Designing a minibinder for a Microbacteriaceae DNA-binding protein

The starting design is a helical minibinder of 81 residues that rests its first, second and fifth helices against a DNA-binding protein from Microbacteriaceae. Every structure and change in binding described here is computed, and none is measured at the bench.

Target sequence: MTTAILDAVQVSPFLTEAQAASRLGVVPKTLRNWRSARTGPPALRLGRSVRYHIEGLDGWALEQTAA

Starting design: DEEVEALAAGGPLSPEMIAVYIRAYEREGYPELAQMLREVQRARSRRERRRILRRYRRALRRKSPGIRGMARYHMRAIAAQ

On the binder's first helix, V4 and L7 lean against target L46, with L7 also reaching target F14. On the second, Y21 meets target F14, while Y25 and E28 cover target L44. Loop residue Y30 rests on target P42. From the fifth helix, M70 lies against target P42 and H53, Y73 lies against target P13 and H53, and R76 forms a salt bridge with target E55.

Each variant is made from the baseline, meaning the best design so far, and compared with it. Mutations and residues belong to the binder unless marked as the target's.

1. Would you keep the G10S+G66D variant or drop it? Drop it; predicted binding suffers. G10 only grazes target Q10 and S12, while G66 lies near target P42, E55, G56, G59 and W60. The variant cannot be placed reliably on the target. An aspartate at 66 may crowd this surface or repel target E55, but its effect cannot be separated from the serine's.

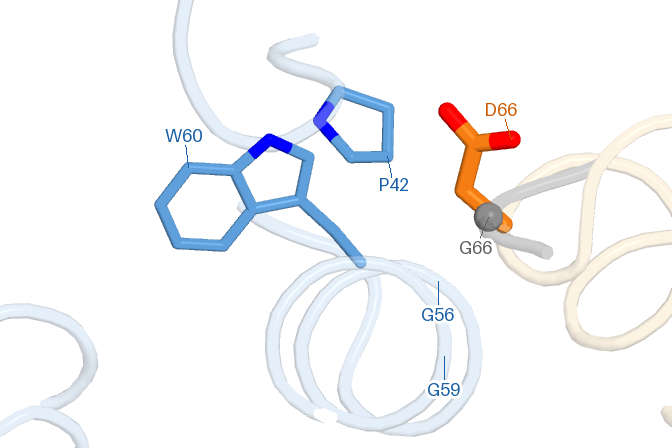
G66D is shown near target P42, G56, G59 and W60, with the old side chain gray, the new one orange and target residues blue. In every panel, a dashed line is a polar contact in that particular model; the discussion ignores those that don't recur across predictions.

2. How is binding affected by Y25H? Negatively, the prediction says. Y25 lays its ring against target L44, a hydrophobic strand residue, and with histidine no dependable binding arrangement emerges. The smaller, more polar ring probably covers the leucine less well.

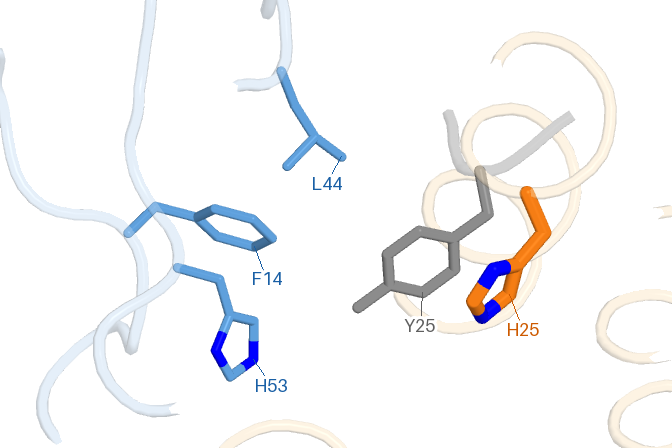
Y25H is shown with target F14, L44 and H53, with the variant laid onto the earlier pose.

3. Where does A24E+Y73W land relative to the baseline? Above it in predicted binding, so both mutations carry forward. A24 hardly reaches the target, whereas E24 lies along target L44 and R45 and hydrogen-bonds to the latter's backbone. W73 keeps the tyrosine's partners, target P13 and H53, and offers them a broader ring. Nearby, R27 settles against target R45, and E28 gains packing and a hydrogen bond to the backbone of target A43. Meanwhile, P65 leaves target G59 and R76 loses its salt bridge. Either mutation, or both, could account for the gain.

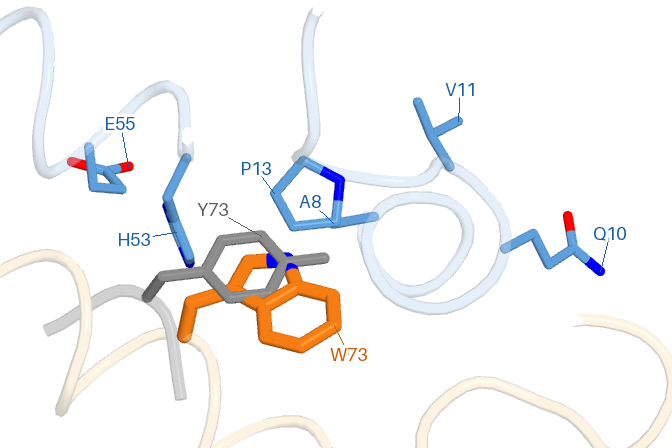
Y73W is shown with target residues including P13, H53 and E55.

4. Would you keep M70D or drop it? Drop it; computed binding suffers badly. In the baseline, M70 nestles against target P42, H53, E55 and G56, but the variant finds no convincing fit. Aspartate likely gives up the methionine's flexible, nonpolar packing while bringing a negative charge close to target E55.

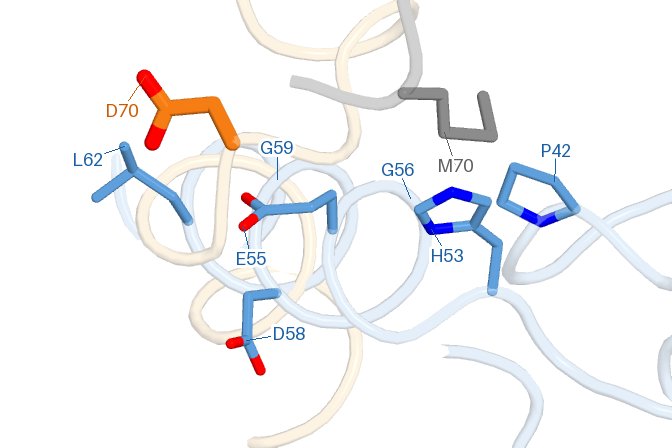
M70D is shown near target P42, H53, E55 and G56, with the variant laid onto the earlier pose.

5. What does E24Q do to binding? It weakens it sharply in the prediction. E24 packs along the target strand and bonds to the backbone of target R45; with glutamine, the binder's placement becomes uncertain. The two side chains are nearly the same size, which suggests that the carboxylate matters, through its charge or its strength as a hydrogen-bond acceptor.

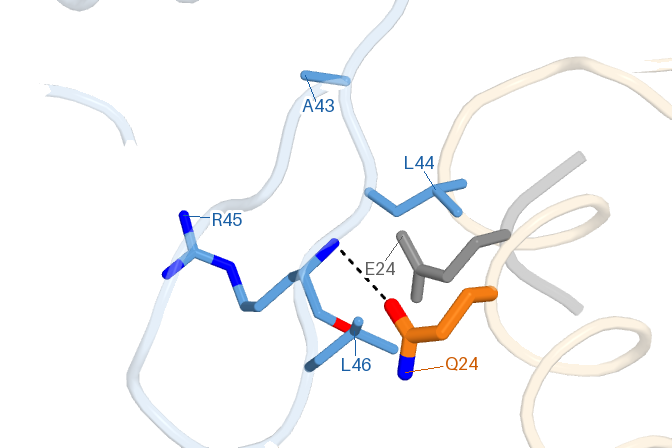
E24Q is shown beside target A43, L44, R45 and L46.

6. Where does S64L stand against the baseline? Far below it in modelled binding. S64 sits in a loop and hydrogen-bonds to target E63. The variant has no trustworthy bound structure, perhaps because leucine puts nonpolar bulk where a small hydroxyl suits the acidic neighbor.

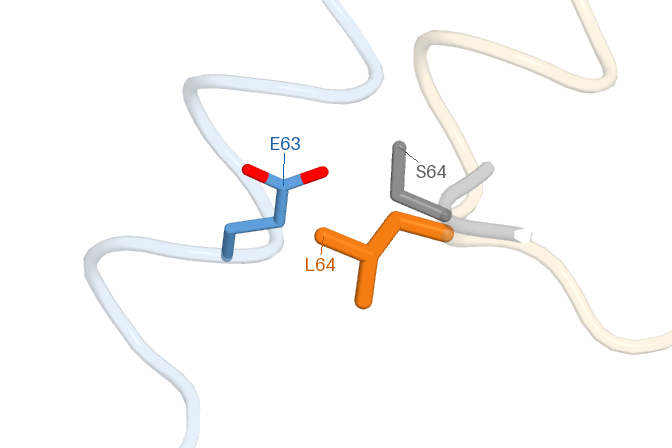
S64L is shown beside target E63.

7. Is Y25K a variant to keep or to drop? Drop it; expected binding falls steeply. The tyrosine ring that covers target L44 is gone, and the binder has no clear seat. Lysine has a long hydrocarbon stem, but its flexibility and charged tip probably make it a poor substitute for a flat ring.

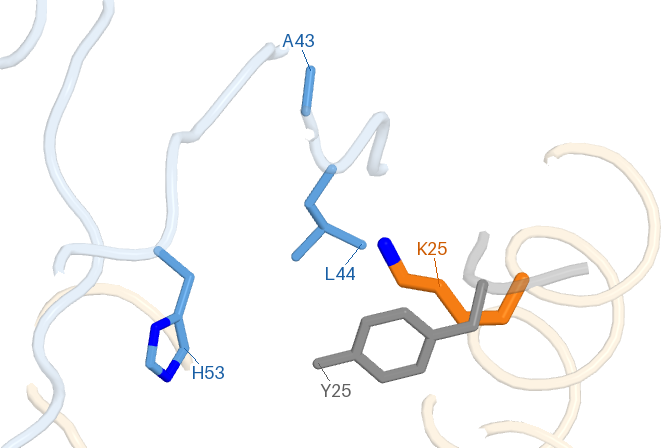
Y25K is shown with target A43, L44 and H53.

8. How does binding respond to V20E? Very poorly, as computed. V20, on the second helix, only brushes target R45 and L46, yet its replacement leaves the complex unresolved. Such light contact does not explain so large a loss, though a charge beside target L46 may be costly to shield from water.

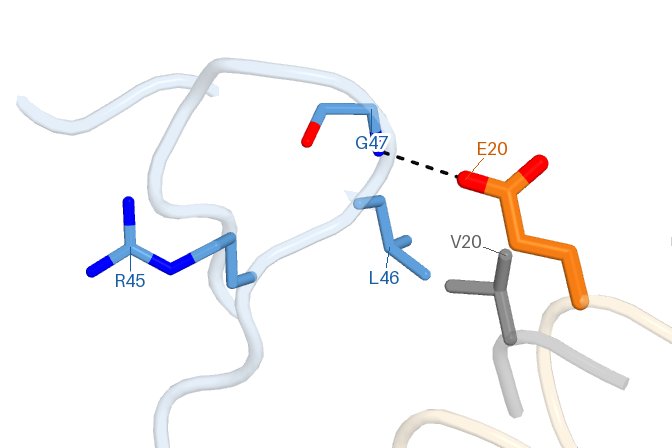
V20E is shown near target R45, L46 and G47.

9. Where does E24S+E28V land relative to the baseline? Far below it, by prediction. E24 and E28 hydrogen-bond to the backbone at target R45 and A43, respectively, and without them no reliable fit appears. Serine is probably too short to reach, and valine's side chain cannot hydrogen-bond. How the loss divides between them is unknown.

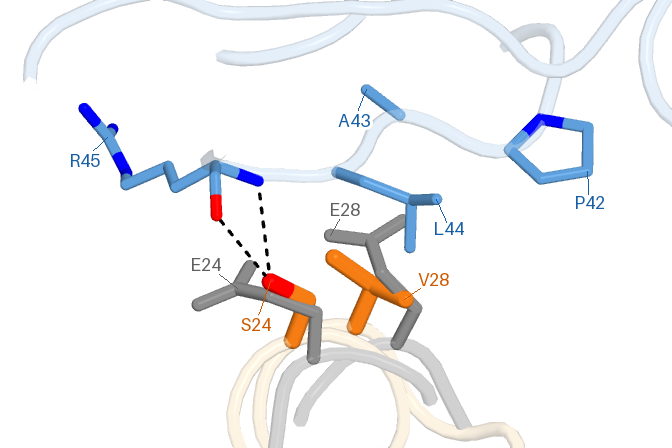
E24S+E28V is shown along target P42, A43, L44 and R45.

10. Would you keep D1N+S64N or drop it? Drop it; modelled binding declines. Neither residue at position 1 holds a lasting contact, and N64 loses the serine's hydrogen bond to target E63. The binder also shifts, with E28 taking over from E24 at target L44 and R45. The missing loop bond is a plausible cause, although the two mutations are not separated.

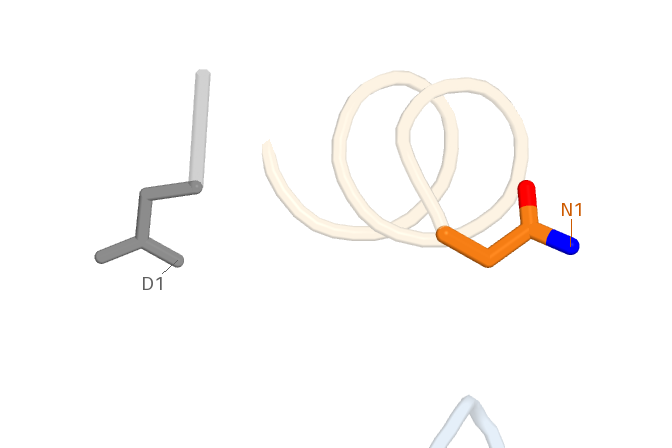
D1N is shown with the old binder laid onto the new pose and no target residue close enough to draw.

11. How is binding affected by E3D? Negatively, according to the calculation. Position 3, on the first helix, has no persistent partner before or after. Even so, the binder slides: E24 moves to target L46, and E28 takes up target L44 and the backbone of target R45. Contacts at the mutated position do not explain the move.

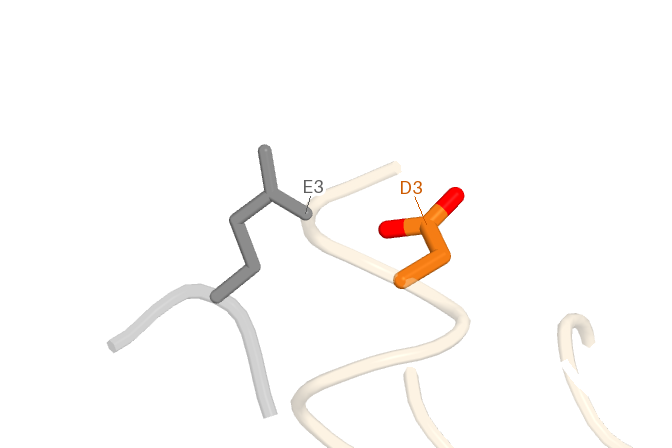
E3D is shown with the old binder laid onto the new pose and no target residue within drawing range.

12. Where does Y25M sit compared with the baseline? Far beneath it in predicted binding. Methionine might seem a natural partner for target L44, but the tyrosine's packing gives way to an ill-defined complex. Taken with histidine and lysine, this suggests that the position needs tyrosine's particular size and shape, and possibly its hydroxyl.

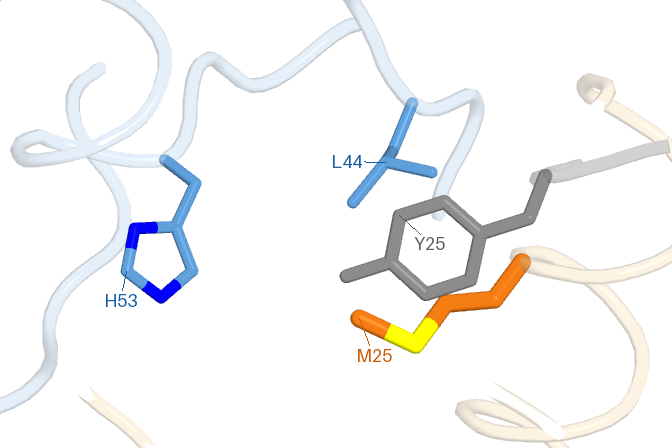
Y25M is shown with target L44 and H53.

13. Should W73H be kept or dropped? Dropped; computed binding weakens. H73 still touches target P13 and H53 and adds target F14, while R72 gains a salt bridge with target E55. However, the second helix loses packing against target L44 and R45, along with the bond from E28 to the backbone of target A43. The larger tryptophan may help position the whole binder.

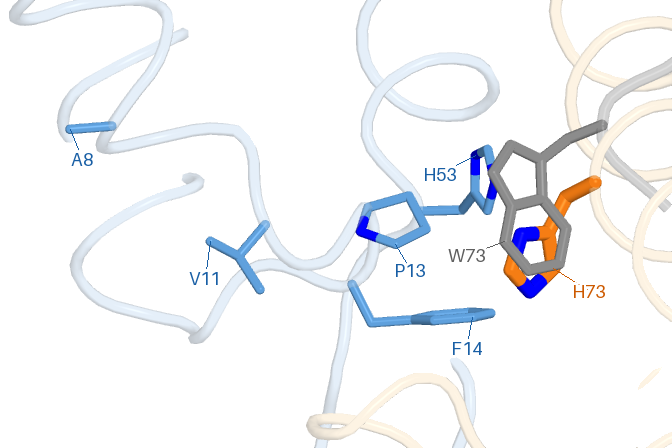
W73H is shown with target A8, V11, P13, F14 and H53.

14. What effect does R23F have on binding? A strongly negative one, in the model. R23 makes only glancing contact with target R45, and the phenylalanine variant cannot be positioned with confidence. The mutation trades a flexible, charged side chain for a rigid, nonpolar ring, but the contacts offer no clear explanation.

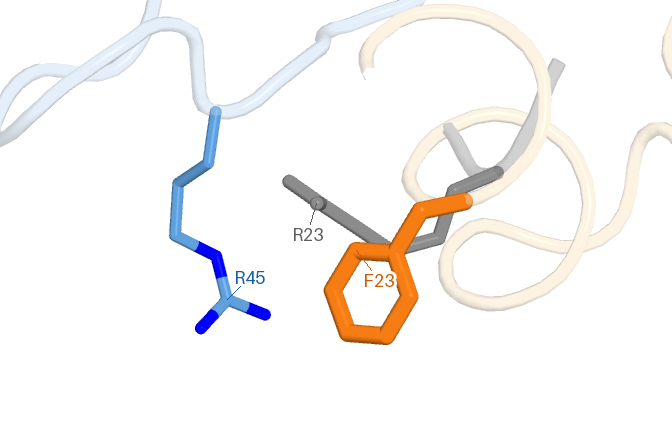
R23F is shown beside target R45.

15. Where does V4W land relative to the baseline? Above it in computed binding, and it becomes the new baseline. Valine reaches only target L46. Tryptophan spreads across target F14, L44, L46 and R51, and a backbone hydrogen bond forms with target S49. Its broad ring likely covers hydrophobic surface that valine leaves open. The gain comes even though R27 now approaches the similarly charged target R38.

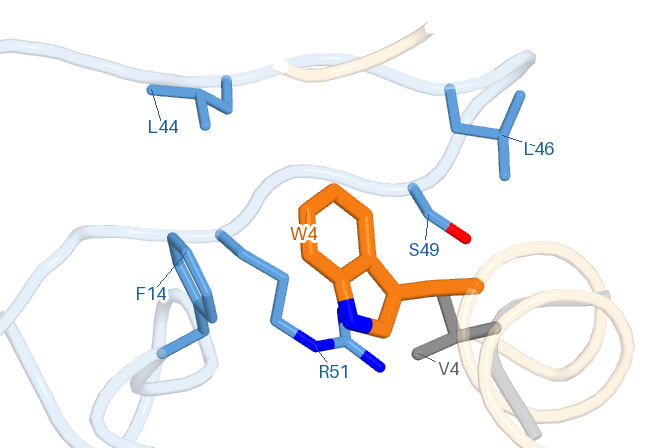
V4W is shown with target F14, L44, L46, S49 and R51.

16. Would you keep R27E+Y30L or drop it? Drop it; predicted binding suffers greatly. R27 sits near the positive target R38 and R45, and E27 forms a salt bridge with the latter. But L30 loses the tyrosine's hold on target P42, Y21 leaves target F14, and E24 releases target R45. New packing by M17, V20 and P65 does not compensate. Whichever mutation is responsible, an attractive charge pair does not guarantee a better interface.

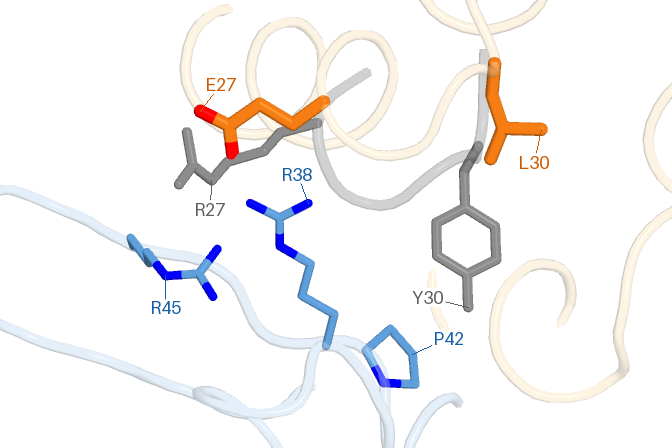
R27E+Y30L is shown with target R38, P42 and R45.

17. How is binding affected by D1N+E28K? Very negatively, as modelled. In this baseline, D1 hydrogen-bonds with target S49 and R51, while E28 bonds to the backbone of target A43 and pairs with target R45. The variant has no credible placement. Lysine would plausibly repel that arginine, though the change at position 1 may also contribute.

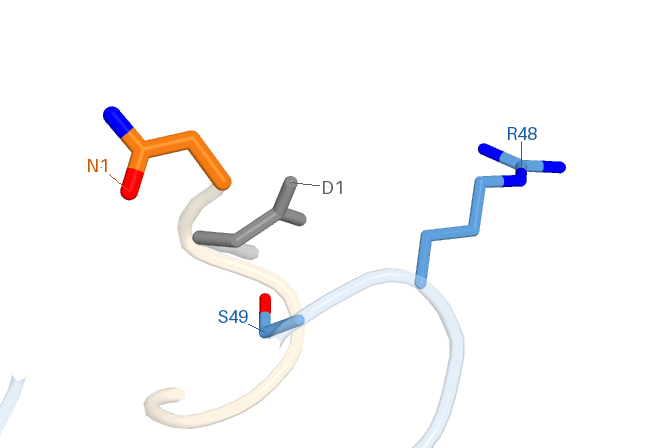
D1N is shown near target R48 and S49.

18. Where does A8W stand against the baseline? Above it in predicted binding, so it is kept. A8 has no consistent contact in the baseline, whereas W8 reaches from the first helix to target S12, P13 and F14. Proline and phenylalanine offer good surfaces for an aromatic ring, which probably explains the gain.

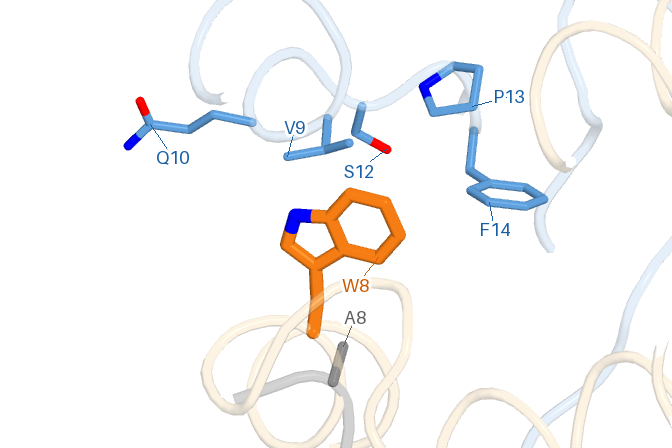
A8W is shown with target V9, Q10, S12, P13 and F14.

The best design overall is V4W+A8W+A24E+Y73W. Its predicted binding is far better than the starting design's, and its interface is modelled with confidence.

Final design: DEEWEALWAGGPLSPEMIAVYIREYEREGYPELAQMLREVQRARSRRERRRILRRYRRALRRKSPGIRGMARWHMRAIAAQ

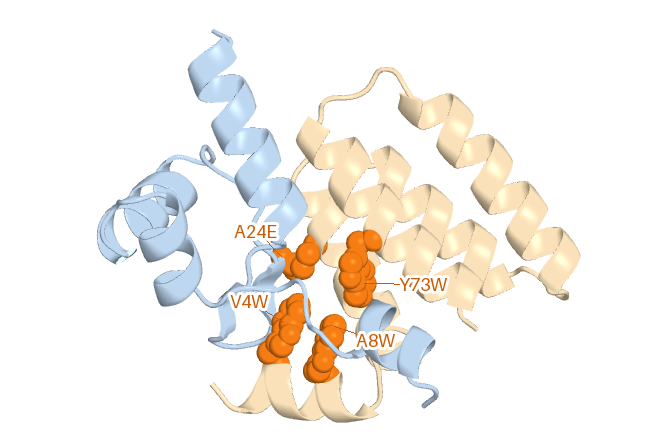
The final complex is shown with the target pale blue, the binder pale orange and the side chains that differ from the start as orange spheres.

So what does this target want from a binder? The predictions favor broad aromatic side chains over its hydrophobic surface: W4 across target F14, L44 and L46, W8 on the target loop from S12 to F14, and W73 against target P13 and H53. They also favor keeping tyrosine at 25 against target L44 and methionine at 70 against target P42 and H53.

Around that packing, they favor well-placed polar groups: glutamate at 24 for the backbone of target R45, and a small serine at 64 for target E63. E28 at target A43 and Y30 at target P42 also look worth preserving, although each is changed only alongside another mutation.

The predictions argue against acidic residues at 20 or 70, phenylalanine at 23, bulk at 64 and histidine at 25 or 73. Even conservative changes such as E24Q and E3D lower modelled binding, so judge each new contact together with what happens to the second helix's hold on target A43, L44 and R45.